Substitutions in an antibody Fv designed against an Undibacterium antibiotic biosynthesis monooxygenase

Target monooxygenase: MFASGYYMTAELRIKDETRVDETLAALLKLASITRTEPGCRLFMLHQDVIDKQHLFLWEGWDNESALATHLAAPHTQTYFALDLTEVLLNVGTAALL

Starting Fv: VH: QVQLVESGGGVVQPGRSLRLSCAASGFTFSDYGMHWVRQAPGKGLEWVALIMYDGGQKYYADSVKGRFTISRDNSKNTVYLQVNTLRAEDTALYYCARGKSGKYLNSAFLLDYWGQGTLVTVSS VL: QSVLTQPPSVSAAPGQMVTISCSGSSSNIGVGSVSWYQHLPGTAPKLLIYDNKKRPSGIPDRFSGSKSGTSVTLGITGLQTGDEADYYCGTREYYRPTLVFGGGTKLTVL

The site combines a strand, target Val87 to Asn90, with a helical surface carrying target Leu67, Ala68, Leu71 and Phe80. In the starting design, CDR-H3 lies along the strand, CDR-L1 rests on the helical surface, and CDR-L3 reaches both. Residues are numbered sequentially along each chain, without an antibody numbering scheme. All structures and effects here come from computation, and none has been measured experimentally. Each design is compared with its parent, the best design so far.

1. Heavy-chain Asn106Met together with light-chain Gly30Asn is predicted to bind more weakly than the starting design. In the parent, heavy-chain Asn106 sits against target Val87 and hydrogen bonds to its backbone, while light-chain Gly30 only grazes target Gln77 and Phe80. Methionine has no amide to make that bond, and asparagine needs more room than glycine. Either could matter, but the variant cannot be placed reliably on the target, so the cause stays open.

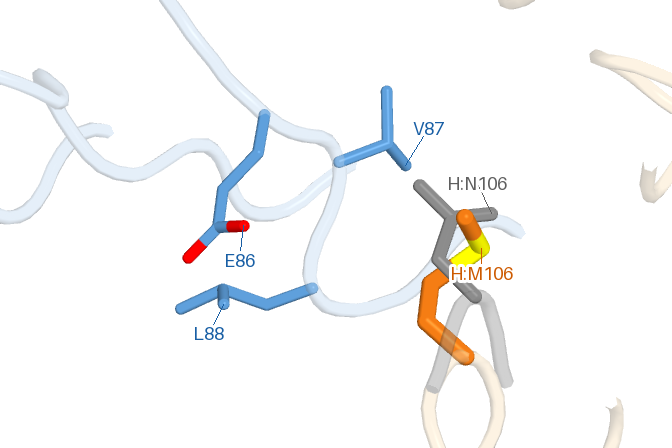
Heavy-chain Asn106Met beside target Glu86, Val87 and Leu88, with the old side chain in gray, the new one in orange and target residues in blue. The close-ups each come from a single predicted structure, whose polar contacts are dashed; the text goes by what most predictions agree on, which may be fewer bonds.

2. With light-chain Gly30Ile and Arg92Gln, predicted affinity falls. Light-chain Arg92, in CDR-L3, hydrogen bonds to target Asn90 in the parent. Glutamine is shorter and might not reach, while isoleucine puts a branched side chain where CDR-L1 passes close to the target. There is no dependable model of this complex, and the two effects cannot be separated. The starting design remains the parent.

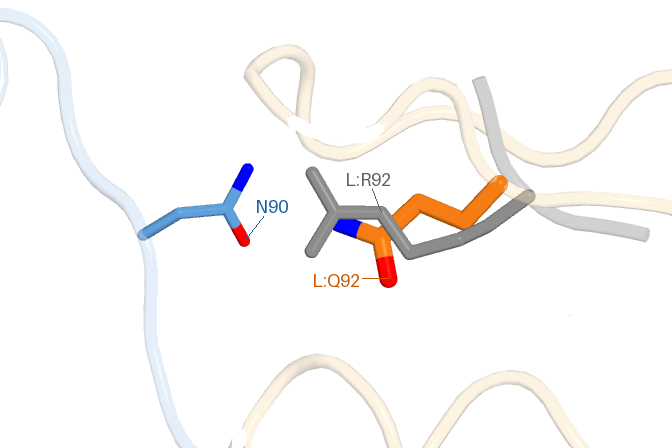
Light-chain Arg92Gln with target Asn90.

3. Light-chain Pro97Gln is predicted to bind more tightly. The proline in CDR-L3 makes no consistent contact, whereas glutamine hydrogen bonds to the backbone of target Asn90, plausibly giving the loop another hold on the strand. Elsewhere, heavy-chain Asn106 trades its bond to the target Val87 backbone for one to target Glu86, and light-chain Val31 picks up packing against target Leu71. This design becomes the parent.

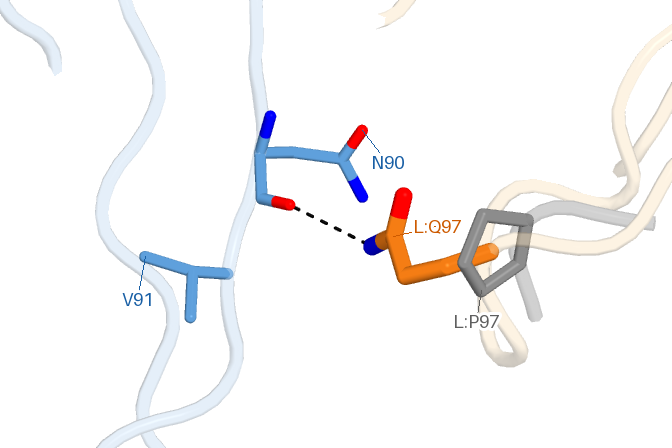
Light-chain Pro97Gln next to target Asn90 and Val91.

4. Combining heavy-chain Lys103Arg with the light-chain reversion Gln97Pro is predicted to be deleterious. Neither lysine nor arginine at heavy-chain 103 engages the target steadily. Proline gives up the bond to the target Asn90 backbone, and heavy-chain Asn106 switches from target Glu86 back to the Val87 backbone. Since this largely undoes design 3, the reversion is the likelier cause, and light-chain Gln97 stays.

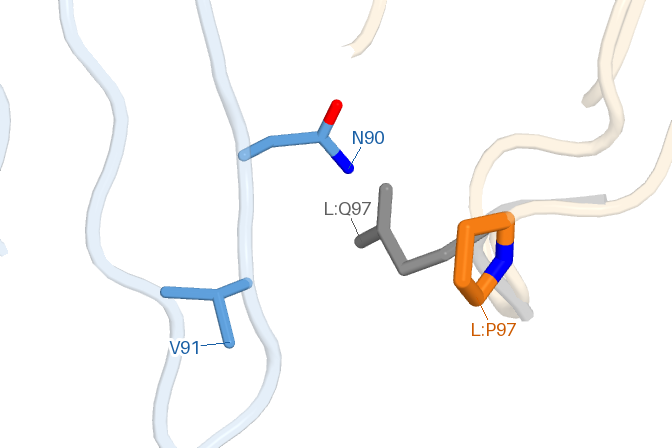
Light-chain Gln97Pro next to target Asn90 and Val91.

5. For heavy-chain Tyr104Phe, predicted binding is much weaker. This CDR-H3 tyrosine lies against target Glu11, Leu88 and Leu89 and hydrogen bonds to Glu11. Phenylalanine keeps the ring but lacks the hydroxyl, and no trustworthy binding mode emerges. A reasonable inference is that in this parent the hydroxyl helps seat the loop, giving the carboxylate a polar partner that a bare ring cannot provide. Tyrosine is kept.

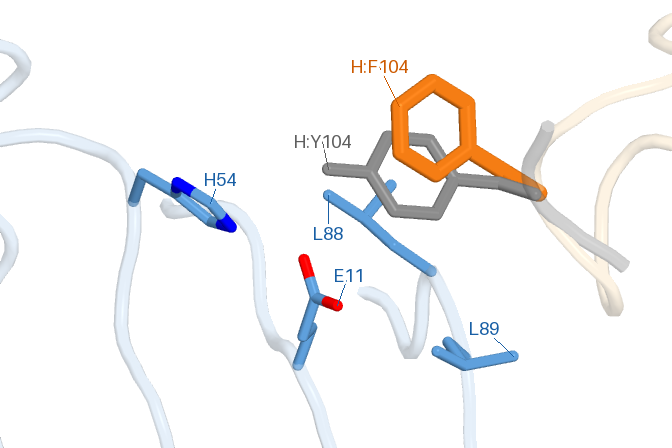
Heavy-chain Tyr104Phe among target Glu11, His54, Leu88 and Leu89.

6. Heavy-chain Leu105Tyr with light-chain Gly30Ala and Gln97Pro makes predicted affinity fall sharply. In the parent, heavy-chain Leu105 forms a backbone-to-backbone hydrogen bond with target Leu88 and rests on target Leu89, where a larger tyrosine may fit poorly. The design also removes the glutamine that bonds to target Asn90 and adds a methyl group near target Phe80. Its modelled placement is too uncertain to apportion the loss, and none of the substitutions is retained.

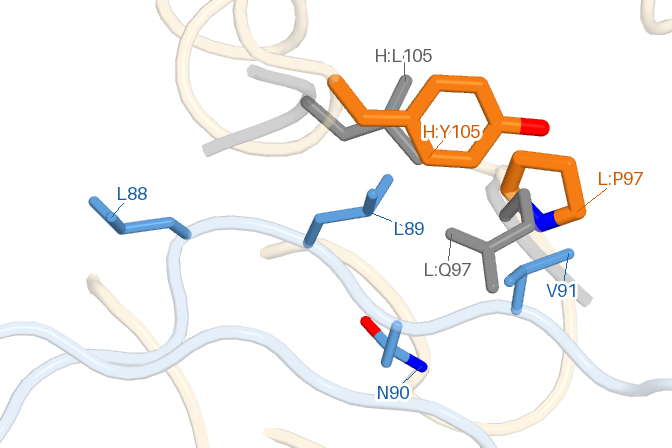
Heavy-chain Leu105Tyr and light-chain Gln97Pro along target Leu88, Leu89, Asn90 and Val91.

7. Light-chain Tyr94Arg is predicted to be strongly deleterious. The CDR-L3 tyrosine nestles against target Met8, Leu67, Val87 and Asn90, hydrogen bonds to target Glu59, and uses its backbone to bond to target Asn90. Arginine could in principle pair with the glutamate, but the prediction settles on no convincing complex. Probably a flexible, charged side chain is a poor replacement for a ring in these largely nonpolar surroundings. The parent stands.

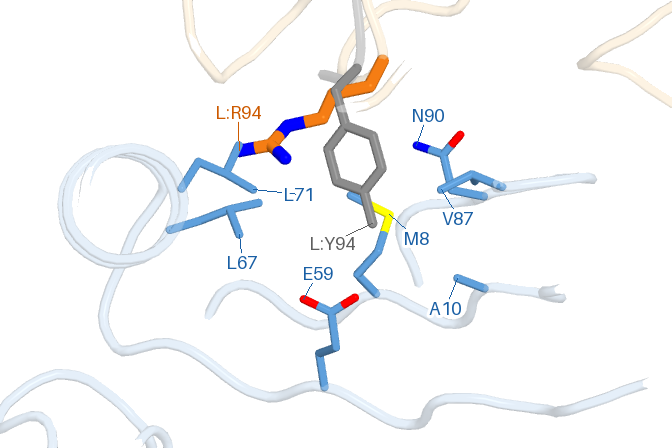
Light-chain Tyr94Arg, overlaid on the parent's pose, with target Met8, Glu59, Leu67, Val87 and Asn90.

8. A design with light-chain Gly30Ala, Asp51Tyr and Gln97Thr is predicted to bind far more weakly. Light-chain Asp51, in CDR-L2, sits near the similarly charged target Glu86, so removing its charge could relieve repulsion. However, tyrosine adds considerable bulk, threonine may be too short to reach the target Asn90 backbone, and alanine takes up space by target Phe80. Without a reliable structure these remain possibilities, and all three substitutions are dropped.

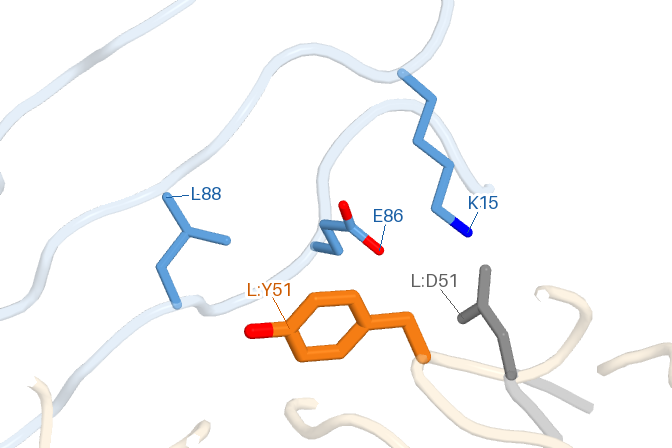
Light-chain Asp51Tyr near target Lys15, Glu86 and Leu88.

9. Light-chain Gly30Ala alone lowers predicted affinity. Alanine packs against target Phe80, which glycine only brushes, but hydrogen bonds disappear elsewhere: heavy-chain Leu105 to target Leu88, and light-chain Tyr94 to target Glu59. Heavy-chain Asn106 also shifts from target Glu86 to the Val87 backbone. Even a methyl group here seems to alter how the Fv sits, at a cost greater than the local gain. Glycine stays.

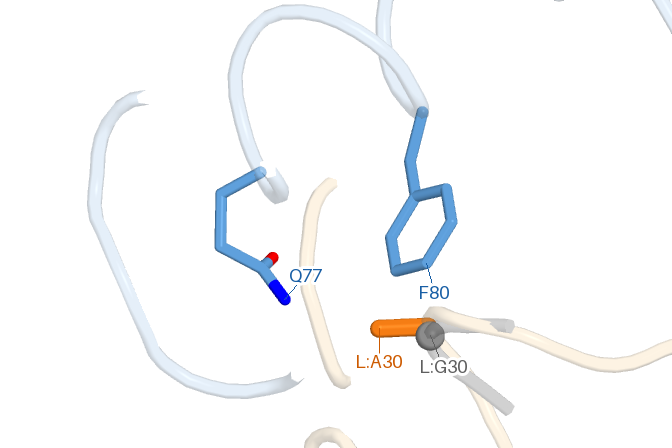
Light-chain Gly30Ala with target Gln77 and Phe80.

10. Predicted binding is much weaker with heavy-chain Asn106Arg. In the parent, the asparagine hydrogen bonds to target Glu86 and lies against target Leu88, backbone bonded to backbone. An acidic neighbor might seem to suit arginine, yet the variant has no well-defined pose. Its long, charged side chain may be hard to accommodate while the loop stays paired with the strand. The substitution is discarded.

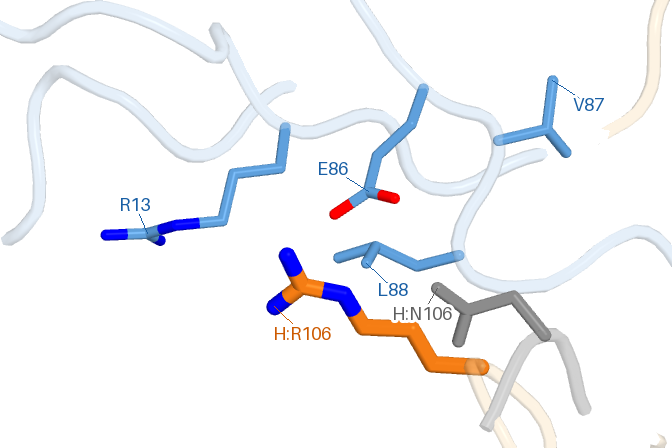
Heavy-chain Asn106Arg, overlaid on the parent's pose, with target Arg13, Glu86, Val87 and Leu88.

11. With heavy-chain Ser101Lys and light-chain Tyr95Phe, predicted affinity rises greatly. Heavy-chain 101 has no steady contact before or after. At light-chain 95, phenylalanine loses the tyrosine's hydrogen bond to the target Ala68 backbone, keeps the packing on target Leu67, Ala68 and Leu71, and extends it to target Tyr6 and Glu64. Light-chain Lys53 also gains a salt bridge to target Asp83, while light-chain Tyr94 lets go of target Glu59 and Leu67. The ring may settle better without its hydroxyl, though neither substitution is tested alone. Both are carried forward.

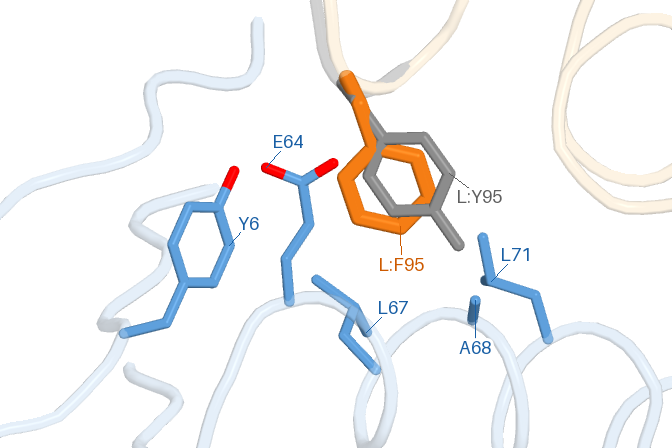
Light-chain Tyr95Phe among target Tyr6, Glu64, Leu67, Ala68 and Leu71.

12. Heavy-chain Leu105Ile plus light-chain Arg92Lys and Arg96Asn is predicted to be beneficial. Isoleucine keeps the contact with target Leu89, lysine keeps the hydrogen bond to target Asn90, and light-chain 96 has no lasting contact either way. Light-chain Asp51 is no longer close to target Glu86, which may ease repulsion, but heavy-chain Tyr104 loses both its bond and its packing with target Glu11. The contacts do not clearly explain the gain, and they suggest that the Glu11 bond is not the whole explanation for design 5. All three substitutions enter the parent.

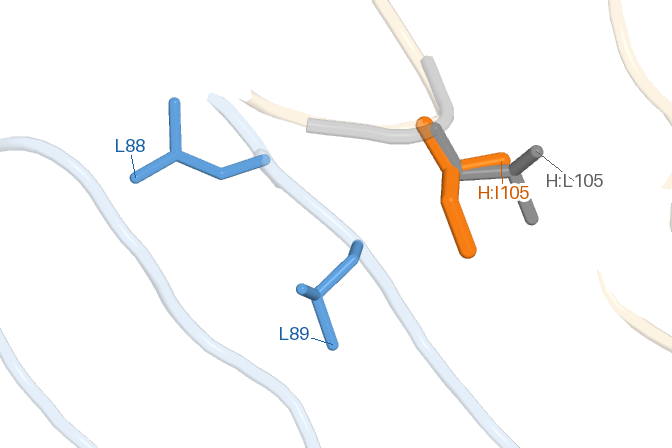
Heavy-chain Leu105Ile beside target Leu88 and Leu89.

13. Heavy-chain Lys101Ser with light-chain Gly30Val is predicted to bind more weakly. Heavy-chain 101 still has no stable contact, while the valine packs against target Gln77 and Phe80. Heavy-chain Asn106 gains contacts with target Leu89 and Asn90, and light-chain Asp51 forms a salt bridge with target Lys15, but light-chain Val31 leaves target Leu71. As in design 9, added contacts need not mean a better fit, although losing the lysine could also contribute. The parent is unchanged.

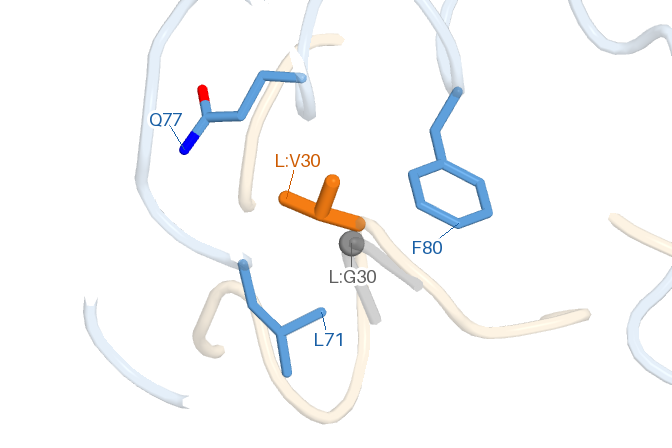
Light-chain Gly30Val with target Leu71, Gln77 and Phe80.

14. Light-chain Tyr94Phe is predicted to be neutral. Phenylalanine preserves the packing on target Met8, Leu71 and Asn90 and the backbone bond to Asn90, and it also touches target Leu67. Heavy-chain Asn106 adds a hydrogen bond to target Asn90. Read alongside design 7, this suggests that the ring matters here and the hydroxyl is dispensable. The parent keeps its tyrosine.

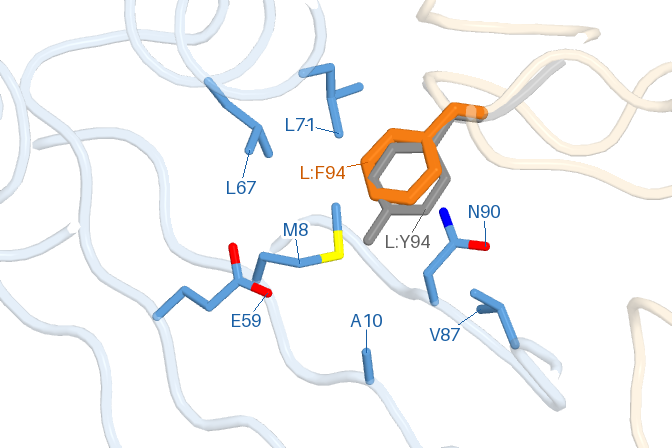
Light-chain Tyr94Phe among target Met8, Glu59, Leu67, Leu71 and Asn90.

15. Heavy-chain Asn106Tyr leaves predicted affinity about the same. Tyrosine gives up the hydrogen bond to the target Val87 backbone, but lies across target Val87, Leu88 and Leu89 and keeps the backbone pairing with Leu88. Heavy-chain Ile105 gains its own backbone bond to target Leu88, while light-chain Asp51 again approaches target Glu86. These changes appear to cancel, so size alone is unlikely to explain the arginine result in design 10. Asparagine is retained.

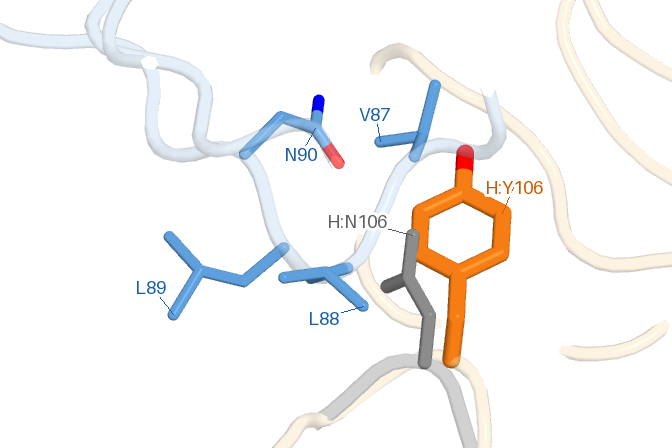
Heavy-chain Asn106Tyr along target Val87, Leu88, Leu89 and Asn90.

The best overall is design 12, which has a confidently modelled interface and is predicted to bind much more tightly than the starting Fv. It carries heavy-chain Ser101Lys and Leu105Ile, and light-chain Arg92Lys, Tyr95Phe, Arg96Asn and Pro97Gln.

Final Fv: VH: QVQLVESGGGVVQPGRSLRLSCAASGFTFSDYGMHWVRQAPGKGLEWVALIMYDGGQKYYADSVKGRFTISRDNSKNTVYLQVNTLRAEDTALYYCARGKKGKYINSAFLLDYWGQGTLVTVSS VL: QSVLTQPPSVSAAPGQMVTISCSGSSSNIGVGSVSWYQHLPGTAPKLLIYDNKKRPSGIPDRFSGSKSGTSVTLGITGLQTGDEADYYCGTKEYFNQTLVFGGGTKLTVL

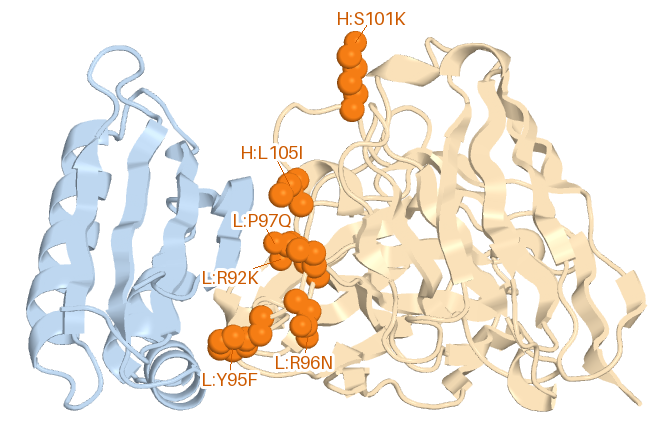
The final complex, with the target in pale blue, the Fv in pale orange and side chains that differ from the start as orange spheres.

Against this target, the predictions favor hydrogen bonds along the strand combined with aromatic packing beside it. Around target Asn90, that means glutamine at light-chain 97 to reach the backbone and a long donor, lysine or arginine, at light-chain 92. Over target Leu88 and Leu89, they favor tyrosine at heavy-chain 104, isoleucine or leucine at 105, and a residue at 106 that preserves backbone pairing, as asparagine and tyrosine do. The nonpolar surface around target Met8, Leu67 and Leu71 suits tyrosine or phenylalanine at light-chain 94. The best designs also have phenylalanine at light-chain 95, introduced together with heavy-chain Lys101, and a salt bridge from light-chain Lys53 to target Asp83.

The predictions argue against arginine at light-chain 94 or heavy-chain 106, even with a target glutamate nearby, against phenylalanine at heavy-chain 104, and against proline at light-chain 97. They also favor leaving glycine at light-chain 30, opposite target Phe80: every design with a side chain there has weaker predicted binding, although only alanine is tested alone.